Editing a nanobody against a phage HTH_XRE domain protein

The site on this target, an HTH_XRE domain containing protein from an uncultured Caudovirales phage, mixes nonpolar side chains with acids, bases and amides, mostly on helices. A binder has to cover the greasy surface while offering partners to any polar groups it takes away from water. Both charges occur here, so a side chain that complements one neighbor may repel the next.

Target sequence: MTNLQEILDRHNIRHQDLAFMAGYTIRAVGQWKAGERPVPRSVQLLLKAIDDGRINEQWLAEKLRAYL

Starting nanobody (VHH): QVQLVESGGGSVQAGGSLRLSCAASGSTSSLRWVGWFRQAPGKEREGVAALNTRDGSTYYANSVKGRFTVSLDNAKNTVYLQMNSLKPEDTALYYCAATRSWTLFLQDPDSYDYWGQGTQVTVSA

Computed backbone of the complex, before any changes:
């Protein structure tokens, strides 16, 4: 995903929030941003859903509460 | 920058109601979440409620669901916390907090960038 940082900036998503919602480490997010590793397909779909407005942070927080 | 000022605290008997206000000033158009926190003596600060300023979504801690309501008046840049059916265990210093960031950690104080001074709520038996 060549526009990872643009999506994160557009929505003010911090690396730690992306790592948590995707089930990865903050280091993994850094590797995606640097182009050192490809963004997993599941993460690409998650970010697309957020970017298109199909899911939002409140819904995600409710679904992920058990893991917080 | 953003300044937050709480008001509306006071003393009330159990079963009573209070309405807290959080007036925001400064660069408020970029705010995304406004949250209410409370801290009782000897306890850690805990998240009580939050409101997304863009879509009006709300969040409540389980201990206050059905009793507290958070709302926003955009014209006044003011967020309210309506507290009904108050209990002695609601006694605490109540803080308003805000962030410009998207966050899943709505109850975590570290998710919020701006803080008010707090307003005291005391509920007597």

Residues are numbered sequentially along each chain, with no antibody numbering scheme. All structures and outcomes here are computed, not measured. Each mutant is built on the working design, the best so far, and compared with it. The starting nanobody fills that role first, although its placement on the target is uncertain.

Mutant 1. The binder edits R32L in CDR1 and L104K in CDR3 are together predicted to diminish binding. One removes a positive charge, and the other puts a positive charge where a nonpolar side chain was. Neither the start nor the mutant docks reliably, so there are no contacts to explain the drop. Both edits are discarded.

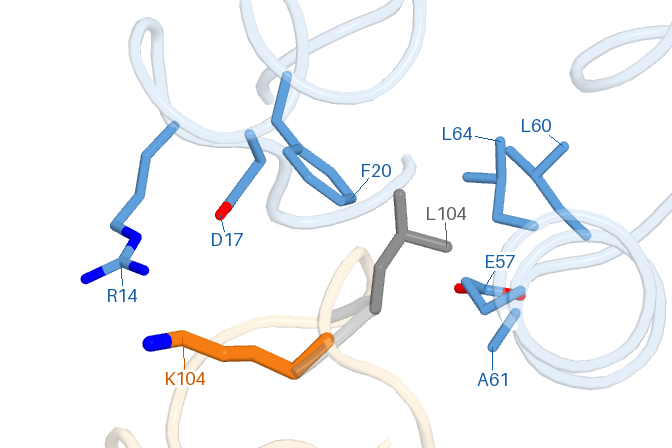
L104K near target D17, F20, E57 and L60, with the old side chain in gray, the new one in orange and target residues in blue. Here and below, any dashes link polar atoms that lie close in one sampled model; the discussion ignores those that don't recur across predictions.

Mutant 2. With T103K and F105W, both in CDR3, the nanobody scores below the working design. A small hydroxyl side chain becomes a long cation, and an aromatic ring grows larger. The placement stays uncertain, so the cause is unknown, and neither edit is kept.

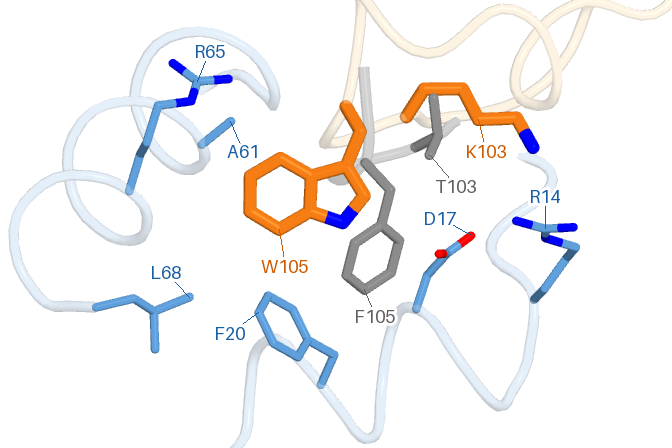
F105W and T103K with target R14, D17, F20 and L68.

Mutant 3. Pairing R32N in CDR1 with D55R in CDR2 leaves predicted binding about level. The pair takes an arginine from one loop and installs one in place of an acid in another. Without a dependable model of the complex, two harmless edits cannot be told from two that cancel. The start remains the working design.

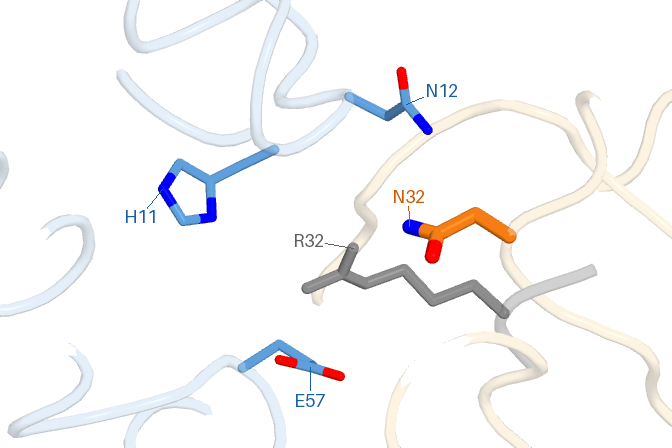
R32N beside target H11, N12 and E57.

Mutant 4. R32L in CDR1, now combined with L104T in CDR3, scores below the working design. Threonine is shorter and more polar than leucine, but there is still no trustworthy interface in which to judge it. Since both this mutant and mutant 1 also carry R32L, neither isolates position 104. The edits are dropped.

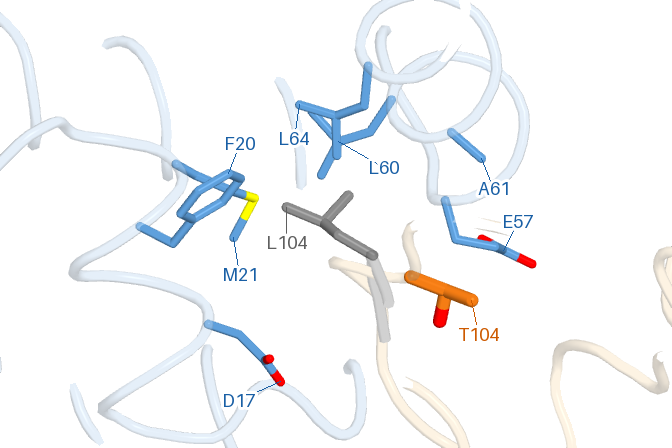
L104T among target D17, F20, M21, L60 and A61.

Mutant 5. The adjacent CDR2 edits T58Y and Y59D are predicted to diminish binding. In effect they shift a tyrosine back one place, remove a threonine and add an acid. The docking is unresolved and offers no explanation, and the start is retained.

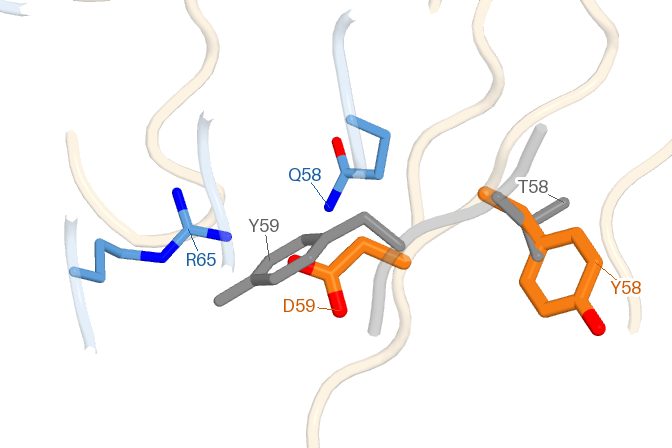
Y59D and T58Y near target Q58 and R65.

Mutant 6. Q107R, a single edit in CDR3, is predicted to boost binding. The nanobody now takes up a well-defined position, with its R107 resting against target Y67. Arginine can lay its flat, charged end on an aromatic ring, which may help, though the old glutamine has no reliable contacts for comparison. This mutant becomes the working design.

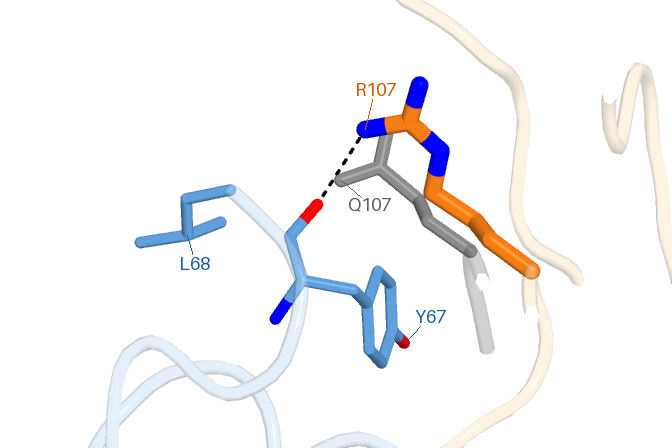
Q107R with target Y67 and L68.

Mutant 7. Combining R32Y in CDR1 with T58V in CDR2 gives a mutant that scores far below the working design. Before the edits, binder R32 forms a salt bridge with target E57, and binder T58 makes a backbone hydrogen bond to target Q58. Afterward the complex can no longer be modelled with confidence. Tyrosine cannot supply the charge and valine keeps its backbone groups, so the lost salt bridge is the likelier cause, but the edits are not separated. Both are set aside.

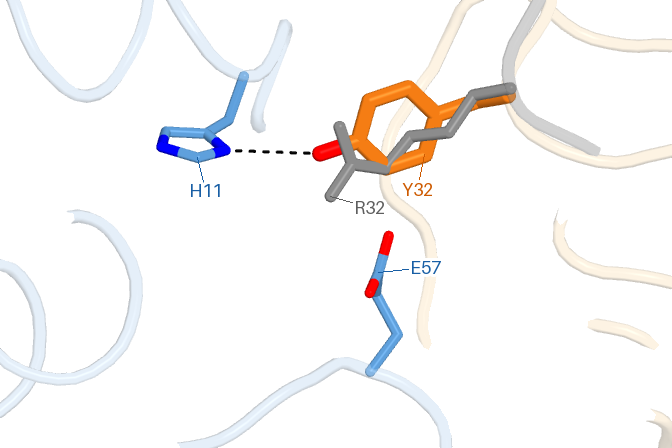
R32Y beside target H11 and E57.

Mutant 8. In CDR3, L104P is predicted to diminish binding sharply. Binder L104 lies against target F20, E57, L60 and A61, while its backbone hydrogen-bonds to target D17. With proline, no dependable binding position remains. Proline lacks a backbone NH, restricts the loop's shape and has less reach than leucine, so it plausibly spoils both the hydrogen bond and the nonpolar fit. Leucine stays.

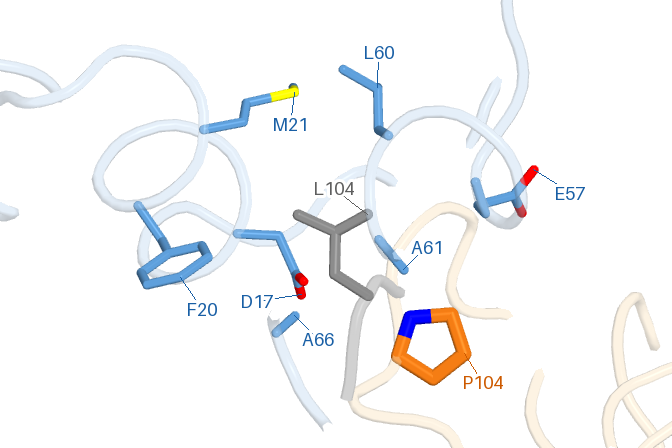
L104P, laid onto the earlier design's pose, with target D17, F20, M21, L60 and A61.

Mutant 9. The double mutant with R32Q in CDR1 and W102R in CDR3 scores far below the working design. Binder W102 is deeply engaged, touching target H11, I13, D17, M21, I50, E57 and L60 and pairing its backbone with those of H11 and N12. Arginine would bring a charge into a largely nonpolar recess, while glutamine at 32 gives up the salt bridge to target E57. Either could explain why the docking becomes uncertain. Neither edit goes forward.

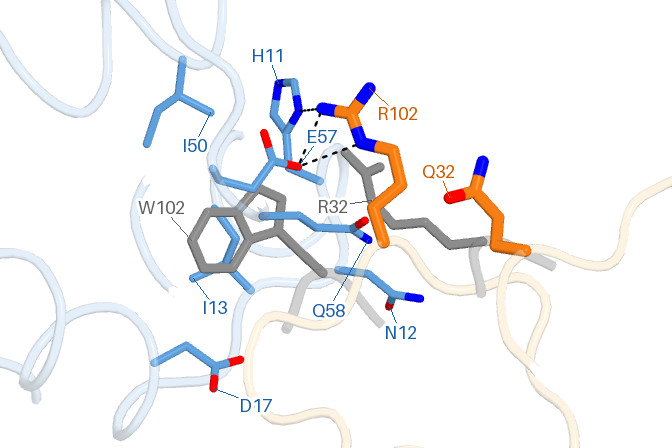
W102R and R32Q with target H11, N12, I13, D17, I50 and E57.

Mutant 10. S101A in CDR3 is predicted to boost binding substantially. Binder S101 hydrogen-bonds to target N12 and R14, whereas the alanine simply sits against R14. The backbone hydrogen bond from binder W102 to target H11 also disappears. These contacts do not account for so large a gain. One possibility is that the serine's bonds barely repay the cost of taking its hydroxyl out of water, and that alanine lets the loop settle better. S101A joins Q107R in the working design.

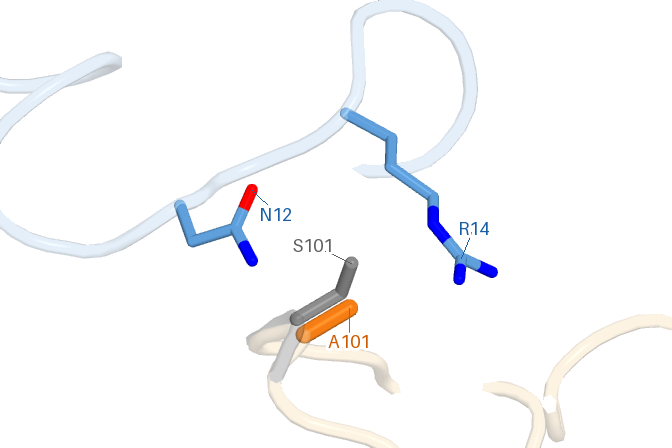
S101A next to target N12 and R14.

Mutant 11. The CDR3 edit L104F scores below the working design. Phenylalanine keeps the backbone hydrogen bond to target D17 and the contacts with F20, M21, L60 and A61. It adds contact with D17 and L64 but leaves E57, and binder W102 shifts away from target D17 toward N56. The larger, flat ring seems to be accommodated at some cost to the surrounding fit, which suggests that shape matters here as well as hydrophobicity. Leucine is retained.

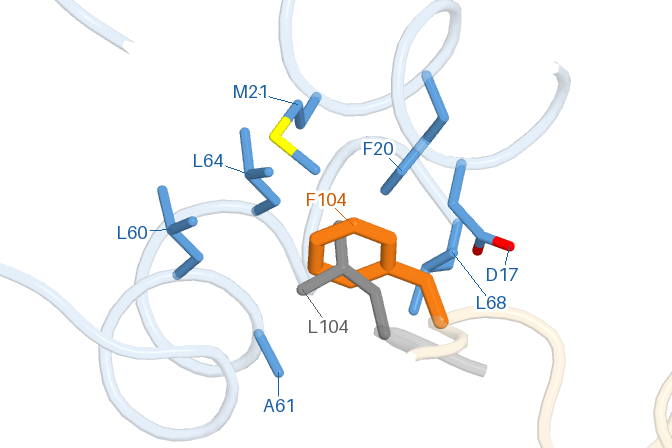
L104F among target D17, F20, M21, L60, A61 and L64.

Mutant 12. Predicted binding is greatly diminished by T103H in CDR3. Binder T103 hydrogen-bonds to target D17, and the histidine mutant has no reliable placement. Histidine can also donate a hydrogen bond, but its ring is bulkier and holds the donor farther from the backbone, which probably does not suit this spot. The edit is discarded.

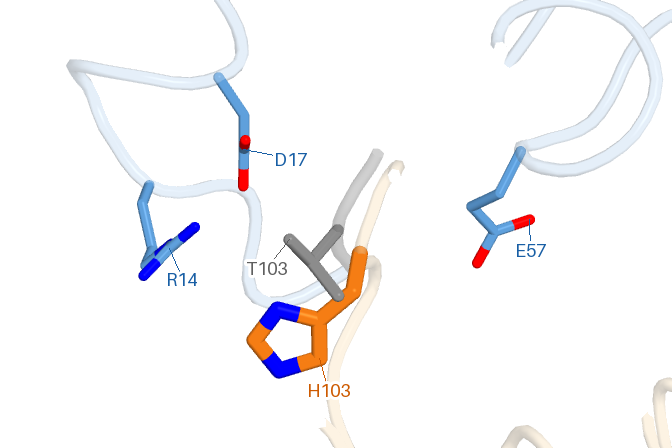
T103H with target R14, D17 and E57.

Mutant 13. R32L in CDR1, this time alone, scores far below the working design. Leucine cannot replace the salt bridge from binder R32 to target E57, and the docking becomes uncertain. This isolates position 32 and suggests that the charge pair helps hold the interface in place. It fits mutants 7 and 9, while the level result with R32N comes from a background with no settled interface to lose. Arginine stays.

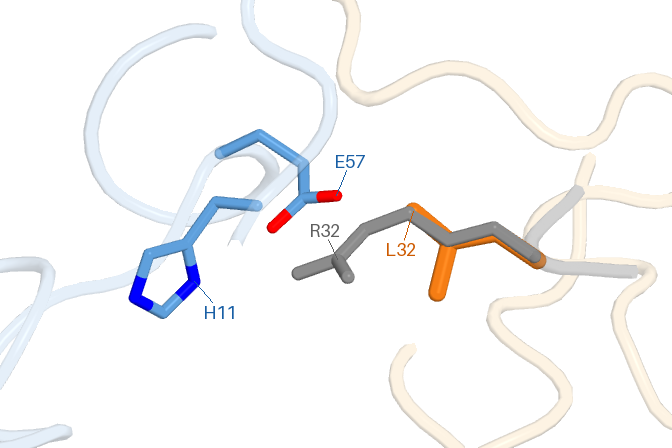
R32L beside target H11 and E57.

Mutant 14. Together, S57R in CDR2 and T103S in CDR3 are predicted to diminish binding. Binder R57 keeps the old serine's contact with target Q58 and adds a hydrogen bond to target N56. Binder S103, however, only grazes target D17 and E57, without threonine's hydrogen bond to D17, and binder F105 loses touch with target Q16. Threonine's methyl group may help aim its hydroxyl, though the arginine could also contribute to the drop. The working design is unchanged.

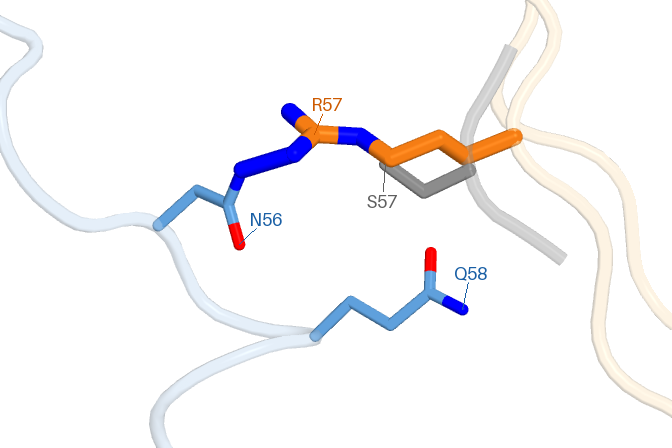
S57R near target N56 and Q58.

Mutant 15. With W33N in CDR1 and D55N in CDR2, the nanobody scores above the working design. Binder W33 leans on target E57 and hydrogen-bonds to it, while the smaller N33 hydrogen-bonds to both E57 and Q58. Binder N55 gives up the aspartate's hydrogen bond to target N56 and is left only brushing it. Nearby, binder N52 gains contact and a hydrogen bond with target Q58, and binder S57 now bonds to N56. Binder F105 loses its contact with target Q16, and binder S111 its backbone hydrogen bond to target R14. Small amides may allow a better network on this polar patch, and removing an acid may suit a helix bearing glutamates. Neither edit can be credited alone, and both are carried forward.

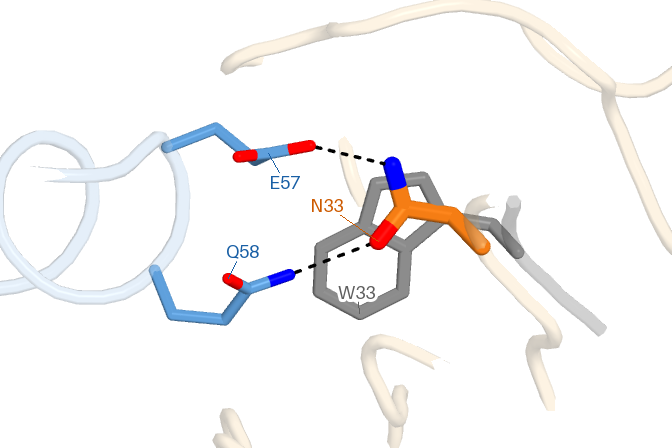
W33N with target E57 and Q58.

Mutant 16. N52I in CDR2 is predicted to diminish binding by a wide margin. Isoleucine still touches target Q58 but cannot make asparagine's hydrogen bond to it. Binder N33 also loses its bonds to target E57 and Q58, and binder S57 its bond to N56. New bonds to Q58 from binder N55 and S57 evidently do not compensate. N52 appears to support the whole polar network, and it is kept.

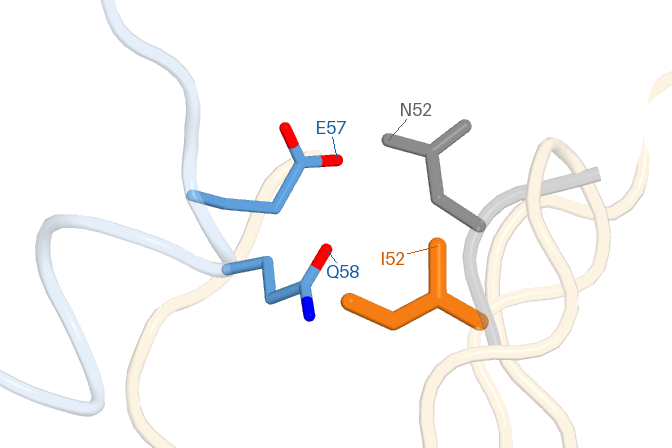
N52I beside target E57 and Q58.

Mutant 17. The CDR3 edit T103R scores far below the working design. In place of threonine's hydrogen bond to target D17, arginine bonds to the backbone of target N12 and lies against target R14, bringing like charges together. Binder A101 and W102 gain contacts, but binder N52 and S57 lose their hydrogen bonds to target Q58 and N56, and binder Y59 leaves target E62. Repulsion may add to the cost, though histidine and serine also fail to show the D17 bond, making its loss the more general explanation. Threonine stays.

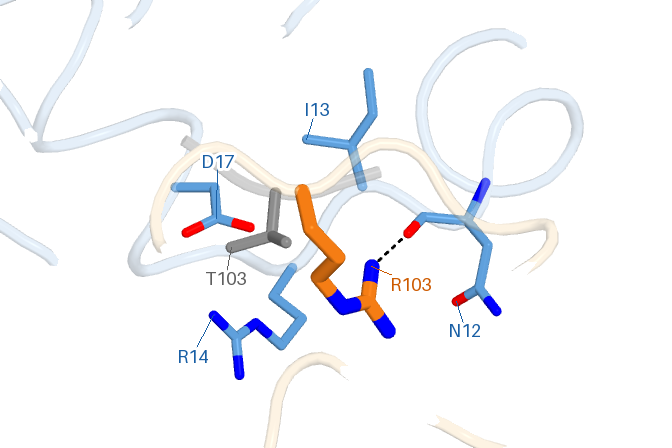
T103R with target N12, I13, R14 and D17.

The best design overall is mutant 15, which carries W33N, D55N, S101A and Q107R. It scores far above the start and has a confidently predicted interface.

Final sequence: QVQLVESGGGSVQAGGSLRLSCAASGSTSSLRNVGWFRQAPGKEREGVAALNTRNGSTYYANSVKGRFTVSLDNAKNTVYLQMNSLKPEDTALYYCAATRAWTLFLRDPDSYDYWGQGTQVTVSA

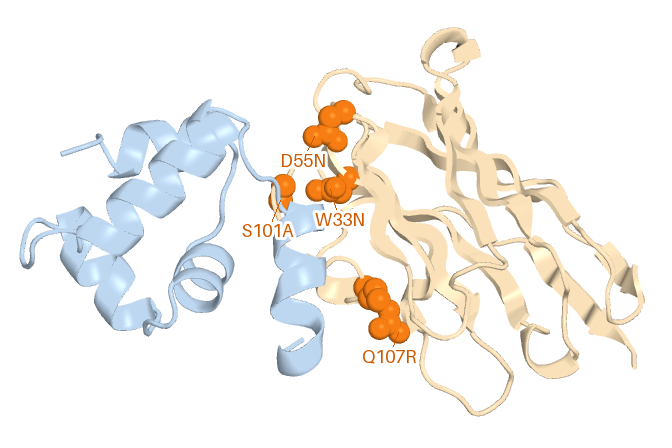
The whole final complex, with the target in pale blue, the binder in pale orange and the side chains that differ from the start as orange spheres.

For this target, the predictions favor a CDR3 that covers the nonpolar surface with well-fitted side chains. Binder W102 reaches target I13, M21, I50 and L60, binder L104 meets F20, M21, L60 and A61, and binder F105 touches F20 and L68. Leucine is preferred over phenylalanine or proline at 104, while the edits to W102 and F105 come only in pairs. Binder position 103 favors threonine, hydrogen-bonded to target D17, and position 101 favors alanine over serine beside target R14. Arginine is favored over glutamine at 107, although in the final model it lies near the like-charged target R65 and no longer rests on Y67, so the reason remains unsettled.

Around that core, the predictions favor a positive charge at binder position 32 to pair with target E57, and small polar side chains, binder N33, N52 and S57, to hydrogen-bond with target N56, E57 and Q58. The final model also has binder Y59 against target A61, E62 and R65, and salt bridges from binder K65 to target E62 and from binder D113 to target R14, none tested in isolation. The changes to avoid, on these predictions, are removing the charge at 32, making 52 nonpolar, putting a bulky or basic residue at 103, and placing proline or a phenyl ring at 104.